Side-chain replacements in a nanobody against a Methylobacterium DUF6894 protein

The target was a DUF6894 domain-containing protein from Methylobacterium, or possibly one domain of it.

Target sequence: MRYFTDFTDDRGLSRDEEGLPFADCHAACLSATEALVEAAQDRLRVRADRPAPGDAGLVLETRVRDATGSTVFRARLTLDLDWQAADG

Starting nanobody, numbered sequentially along its chain: QVQLVESGGGLVQAGGSLRLSCAASGYTGSILYTGWYRQAPGKERELVAGIFSRSGSTYYADSVKGRFTISRDNAKNTVYLQMNSLKPEDTAVYYCAALVREDGFRTYWGQGTQVTVSS

Here is the predicted structure of the unmutated complex.
Amino acid sequence: MRYFTDFTDDRGLSRDEEGLPFADCHAACLSATEALVEAAQDRLRVRADRPAPGDAGLVLETRVRDATGSTVFRARLTLDLDWQAADG
Amino acid sequence: QVQLVESGGGLVQAGGSLRLSCAASGYTGSILYTGWYRQAPGKERELVAGIFSRSGSTYYADSVKGRFTISRDNAKNTVYLQMNSLKPEDTAVYYCAALVREDGFRTYWGQGTQVTVSS
């Protein structure tokens, strides 16, 4: 069955127009989840600058749609940065 | 520009083996999932096998379990399909497709390679 994997970050929504057949929903959802984690790693690894004081973090989201256009899965990854929290 | 190039197809007798290759190039992000698909004349394109790049988890259609093996060579950015114990029913054009993360997720397809299994 064909599934469509959408991605959202601070730059907006990237809609999957073509889709890709998977064995079932679980396979498509696993693909989307692994992709979300990798996107977060890329955002953290490839940047030349370190997180700086004042950076709020990272919010990434993926959605899997089926052939009817219905969302059948969502995954959201949030990294919250809390500078100086240890000394309260 | 992302390109997927299949190779390794051909004519083989039933019971024989072939190894298909899918070489990926031109991507700026990462390849998340690669699948092999096949289309026989007059039929719909069907999923044969898939592999997730990071976890290495694999999937196989019931019709090929135990006979086909999908694998990935990270150094060459190439995904293989080892096809053993081939049957005439395996005759098809085989395509690779990949889900690639760039700004968002995009699907790319190769041009296909013909596999013909004679009895």

All structures and changes in binding described here were predicted by computer, not measured in the lab.

Mutant 1. Replacing D with N at position 103, in CDR3, left the nanobody an equally good binder in the prediction. D103 had formed a salt bridge with target R11, whereas neutral N103 only grazed target S14. The bridge seemed dispensable, and the starting design remained the baseline.

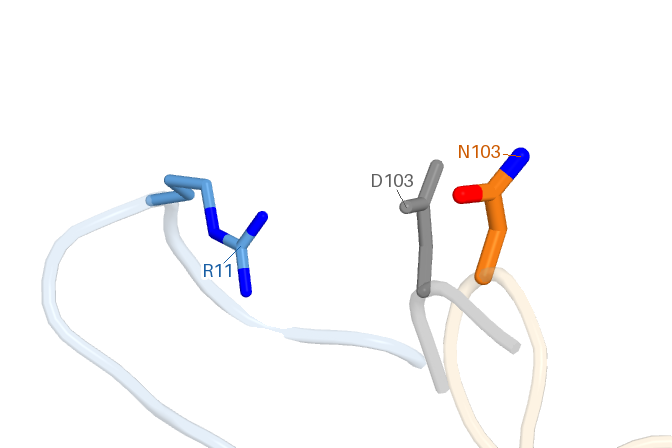
D to N at position 103 beside target R11, with the old side chain gray, the new one orange and target residues blue. The close-ups each come from a single predicted structure, whose polar contacts are dashed; some don't hold up in repeat predictions, and the text doesn't count them.

Mutant 2. With S to G at position 30 (CDR1) and F to W at position 52 (CDR2), predicted affinity was similar to the baseline's. G30 gave up a hydrogen bond to target E38. W52 kept target S31 and E34, exchanged L30 for F22, and hydrogen-bonded to S31. Losses and gains may have cancelled, and the baseline stood.

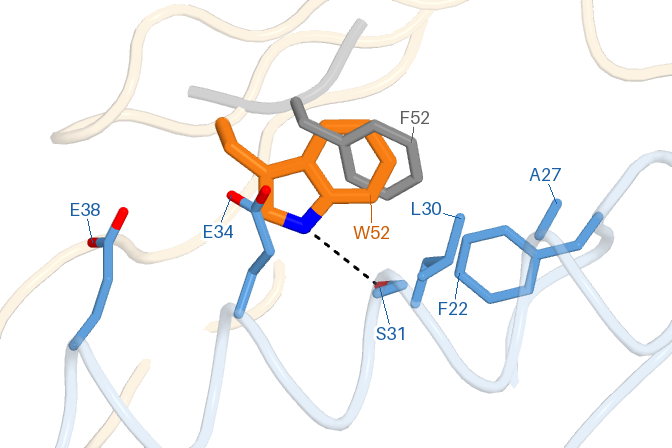
F to W at position 52, with target F22, L30, S31 and E34.

Mutant 3. In silico, F to M at position 52 and R to S at position 54, both in CDR2, barely altered affinity. M52 covered target L30, S31 and E34, as F52 had. Short S54 lost arginine's contact with target E38 and hydrogen bond to Q41, but also removed a positive charge near target R45, perhaps an even trade. Neither replacement was kept.

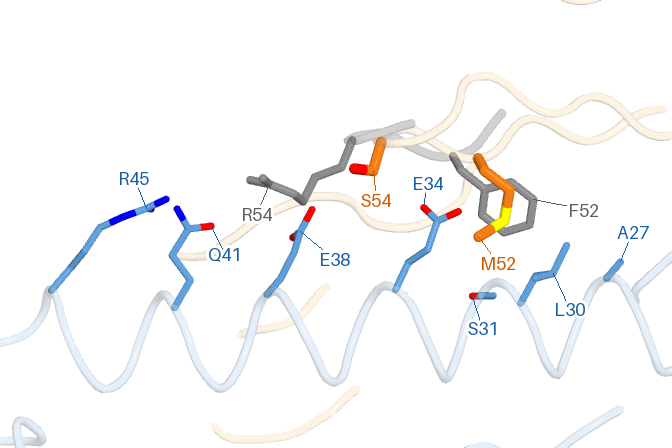
F to M at position 52 and R to S at position 54, with target L30, S31, E34, E38, Q41 and R45.

Mutant 4. When R to Y at position 54 and D to S at position 103 were made, the nanobody was predicted to bind far better. Y54 lay against target E38, Q41, D42 and R45, hydrogen-bonding to D42 and, through its own backbone, to E38. A neutral ring plausibly suited this helical patch of mixed charge better than arginine. S103 only brushed target R11. The pose shifted, bringing binder L32 onto target E38, A39 and D42, while binder Y37 lost its hydrogen bond to the backbone of target P21. Neither replacement was tested alone, and both entered the new baseline.

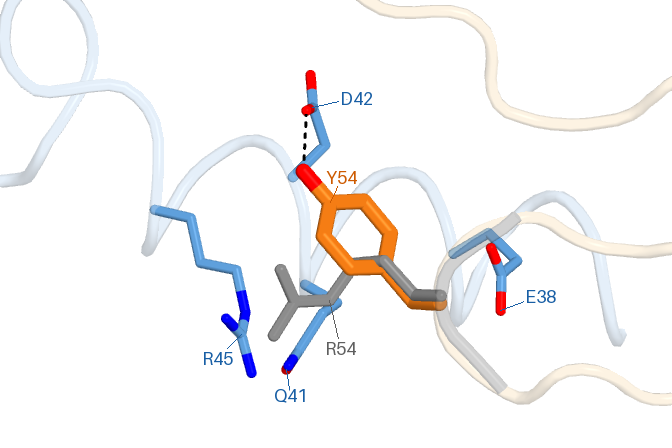
R to Y at position 54, with the old binder laid onto the new pose beside target E38, Q41, D42 and R45.

Mutant 5. Replacing Y with W at position 54 left a far weaker predicted binder. W54 retained tyrosine's partners and hydrogen bonds, although binder L32 lost touch with target E38. The contacts did not explain so large a drop, and Y54 stayed.

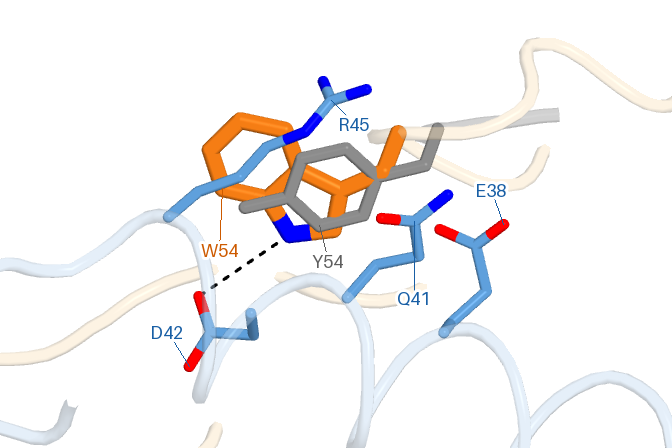
Y to W at position 54, with target E38, Q41, D42 and R45.

Mutant 6. For F to N at position 105, in CDR3, computed affinity was far lower than the baseline's. F105 had rested against target F7, S14 and A39. N105 kept F7 and the backbone hydrogen bond to S14 but no longer reached A39, and binder L99 came away from target F7. A small polar side chain probably filled this partly hydrophobic site poorly, and it was dropped.

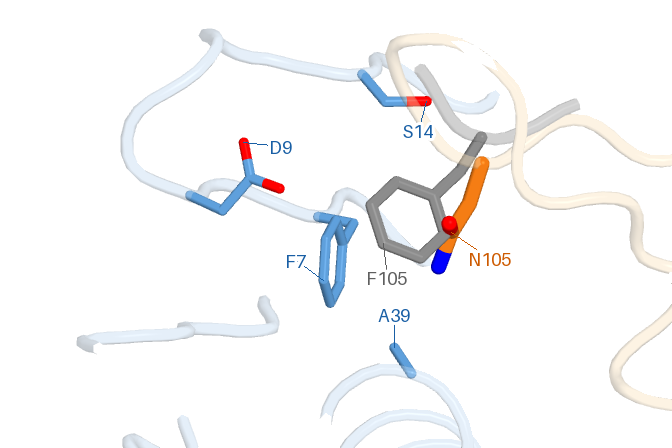
F to N at position 105, with target F7, D9, S14 and A39.

Mutant 7. In silico, L to F at position 32 (CDR1) with F to H at position 52 sharply lowered affinity. In a shifted pose, F32 met target A35 instead of E38, A39 and D42, and H52 moved from target E34, A35 and E38 to A27, L30 and S31. The backbones of binder S53 and Y54 lost their hydrogen bonds to target E38, a likely cost. The baseline held.

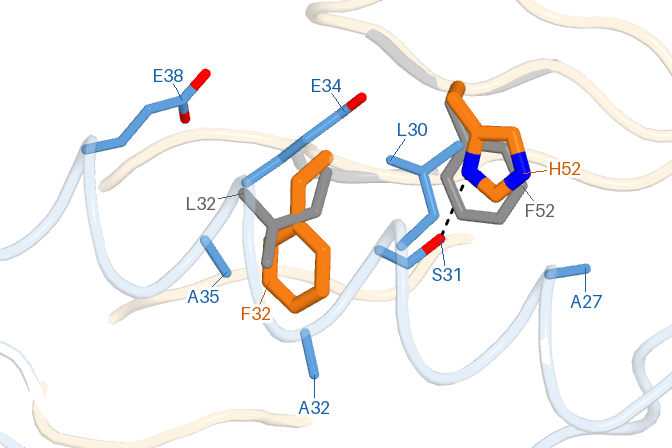
F to H at position 52 and L to F at position 32, with the old binder laid onto the new pose near target A27, S31, A35 and E38.

Mutant 8. With F to G at position 52 and S to T at position 53, the nanobody was expected to bind far worse. Neither new residue held a lasting contact, so CDR2 lost both the ring against the target helix and the backbone hydrogen bond from position 53 to target E38. Either loss could have mattered, and the pair was discarded.

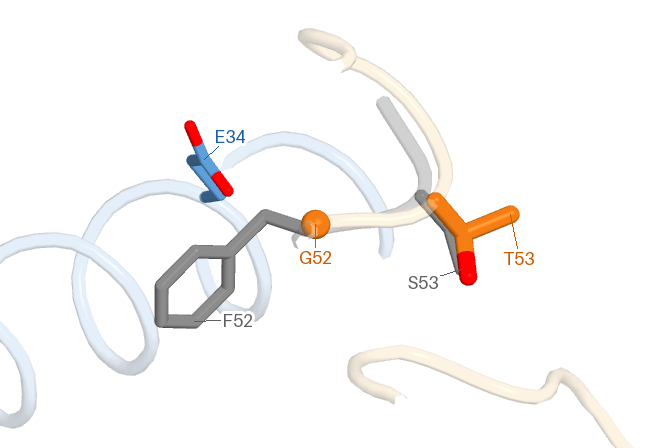
F to G at position 52 and S to T at position 53, with the old binder laid onto the new pose near target E34.

Mutant 9. Replacing L with F at position 32 and R with P at position 101 (CDR3) left a much weaker predicted binder, which was not kept. It could not be placed reliably on the target, so its contacts were unknown. Proline could not supply the salt bridges that R101 had made with target D42 and D49, and F32 may have crowded the helix.

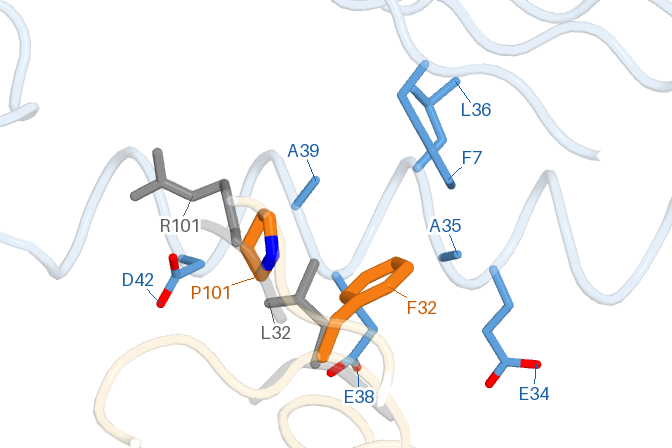
L to F at position 32 and R to P at position 101, laid onto the earlier pose near target A35, E38, A39 and D42.

Mutant 10. For S to I at position 30 with L to F at position 32, predicted affinity was far below the baseline's, and the binding position was uncertain. Isoleucine lacked a hydroxyl to replace the hydrogen bond from S30 to target D42. F32 again came under suspicion, but it was never tested alone. The baseline stayed.

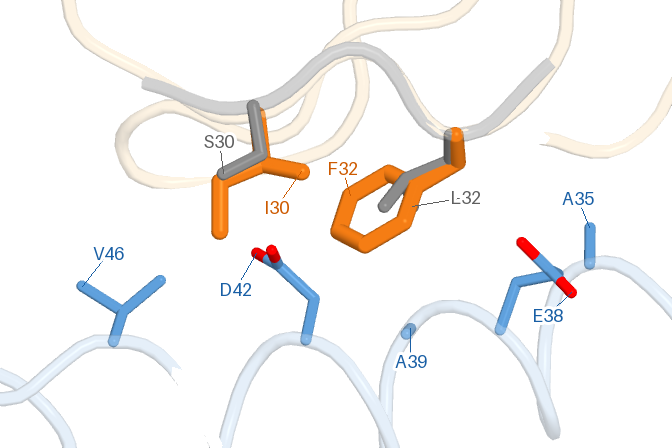
L to F at position 32 and S to I at position 30, laid onto the earlier pose near target E38, A39, D42 and V46.

Mutant 11. In silico, F to Y at position 52 with F to M at position 105 greatly reduced affinity. Y52 hydrogen-bonded to the backbone of target A27 and lay on L30, S31 and E34. M105 kept target F7 but exchanged S14 and A39 for T5 and A35. The pose shifted, and binder S30 and L32 lost target D42. This resembled the starting arrangement, which may explain the drop, and neither replacement was retained.

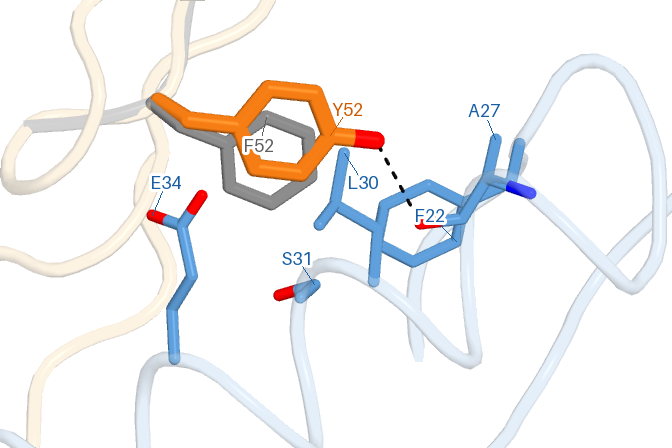
F to Y at position 52, with the old binder laid onto the new pose near target A27, L30, S31 and E34.

Mutant 12. When S to A at position 55 (CDR2) and E to Y at position 102 (CDR3) were made, the nanobody was predicted to bind far worse, with no dependable pose. S55 had hydrogen-bonded to target E34 and E38, and alanine lacked its hydroxyl. E102 had bonded to target R11 through its backbone, but losing an acid near that arginine might also have hurt. The baseline was unchanged.

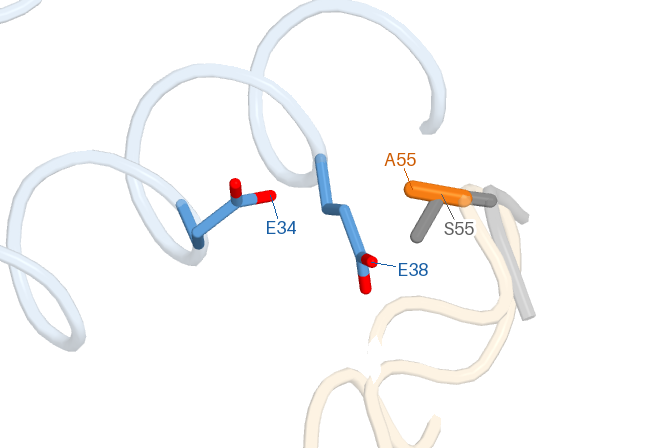
S to A at position 55, with target E34 and E38.

Mutant 13. Replacing both E at position 102 and F at position 105 with R left a far weaker binder in the prediction, again without a trustworthy pose. R102 might have repelled target R11, while R105 would have brought a charge to the hydrophobic surface of target F7 and A39. Both were dropped.

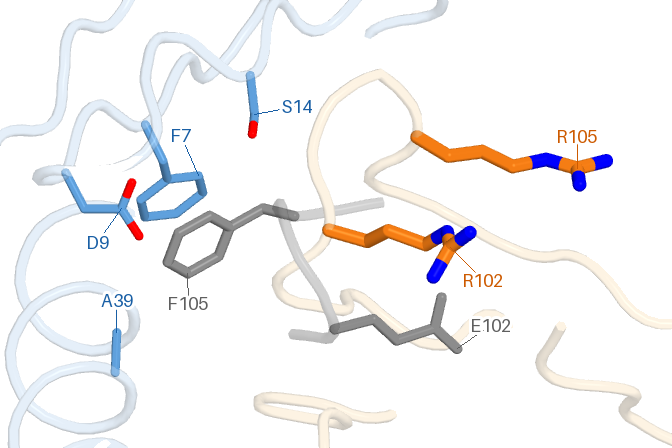
F to R at position 105 and E to R at position 102, laid onto the earlier pose near target F7, D9, S14 and A39.

Mutant 14. For Y in place of F at position 105, predicted affinity was higher than the baseline's. Y105 preserved the contacts with target F7, S14 and A39 and the backbone hydrogen bond to S14. Its hydroxyl may have suited the site's polar edge, but no new bond accounted for the gain. This mutant became the baseline.

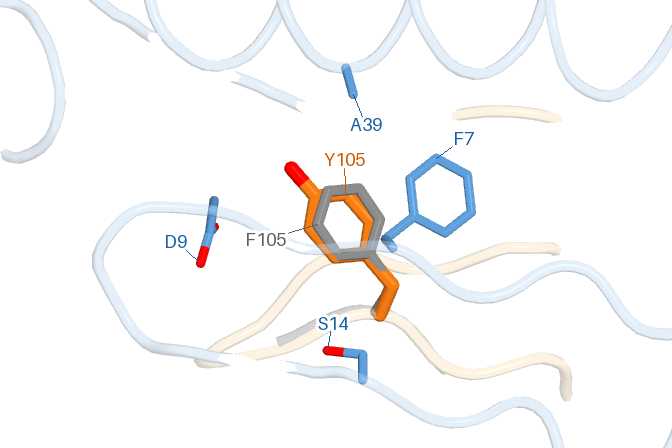
F to Y at position 105, with target F7, D9, S14 and A39.

Mutant 15. In silico, F to T at position 52 with S to L at position 53 lowered affinity steeply. T52 touched target E38 but lost E34 and A35, whereas L53 kept the backbone hydrogen bond to E38. Reduced coverage of the helix was a plausible cause, though leucine's bulk could have contributed. The baseline stood.

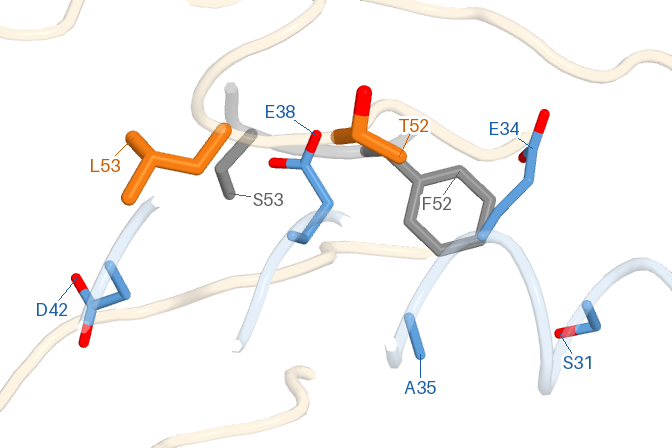
F to T at position 52 and S to L at position 53, with target E34, A35, E38 and D42.

Mutant 16. With F to Y at position 52 and Y to F at position 105, the nanobody was expected to bind far worse. Y52 gained hydrogen bonds to target S31 but lost A35, while F105 kept the same partners as Y105. Reverting position 105 undid only the more modest gain of mutant 14, so Y52 probably added a cost of its own. Neither was kept.

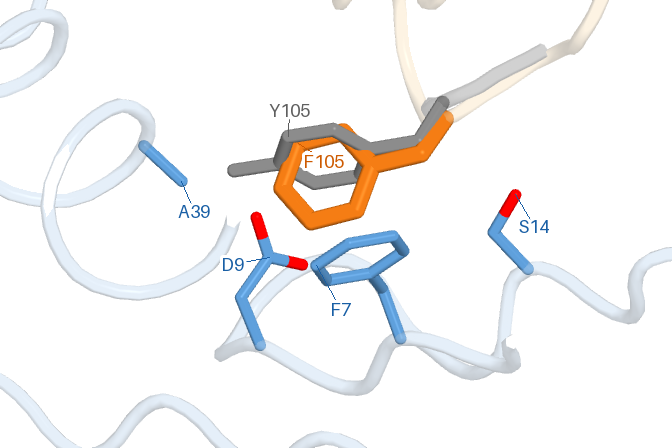
Y to F at position 105, with target F7, D9, S14 and A39.

Mutant 17. Replacing Y with Q at position 54 and S with D at position 55 left a much weaker predicted binder with no reliable placement. Glutamine lacked the ring that had spanned target E38 to R45, and aspartate would have put a negative charge where serine had bonded to target E38. The baseline held.

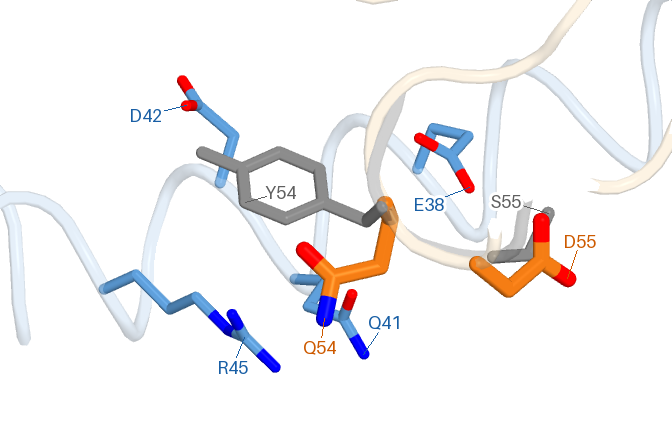
Y to Q at position 54 and S to D at position 55, laid onto the earlier pose near target E38, Q41, D42 and R45.

Mutant 18. For S to Y at position 103, computed affinity was similar to the baseline's. Y103 leaned on target R11, which serine had only skimmed, but the added contact with this loop apparently counted for little. S103 stayed.

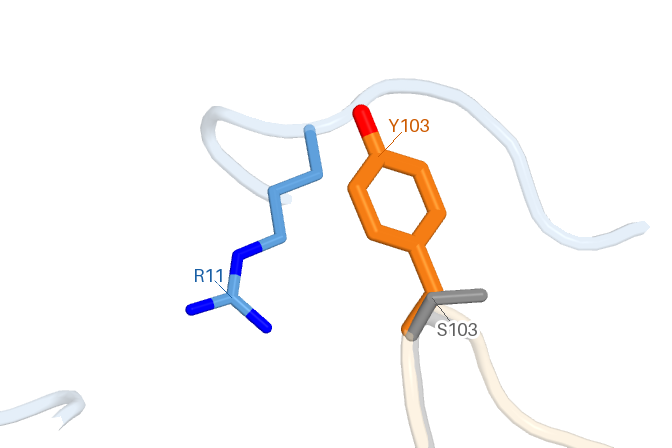
S to Y at position 103, with target R11.

The best design was mutant 14, predicted with a confident interface to bind far better than the start. It carried R to Y at position 54, D to S at position 103 and F to Y at position 105.

Final sequence: QVQLVESGGGLVQAGGSLRLSCAASGYTGSILYTGWYRQAPGKERELVAGIFSYSGSTYYADSVKGRFTISRDNAKNTVYLQMNSLKPEDTAVYYCAALVRESGYRTYWGQGTQVTVSS

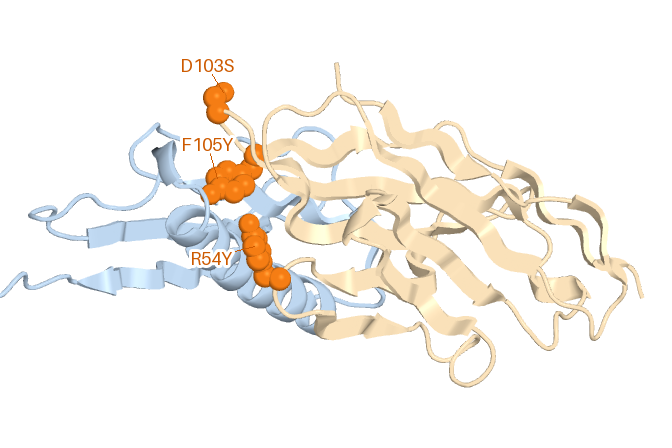
The whole final complex, with the target pale blue, the binder pale orange and side chains that differ from the start as orange spheres.

Overall, the predictions favored a binder that gripped the acidic helix around target E38 and D42. CDR2 did this with F at 52, Y at 54 and small serines at 53 and 55, its backbone hydrogen-bonding to target E38. Binder S30 offered a hydroxyl to target D42, L32 fitted against target A39 and D42, and positively charged R101 paired with target D42 and D49. At the neighboring site around target F7, S14 and A39, binder position 105 favored an aromatic ring, Y above F, supported by L99. Framework Y37 and W109 covered target L20, while binder position 103 tolerated varied side chains.

The clearest replacements to avoid were W at 54 and N at 105, each costly alone. Evidence from paired replacements also argued against F at 32, departures from F at 52 in the improved pose, loss of the serines or R101, and R at 102 or 105. An extra hydrogen bond or contact did not by itself ensure better predicted binding.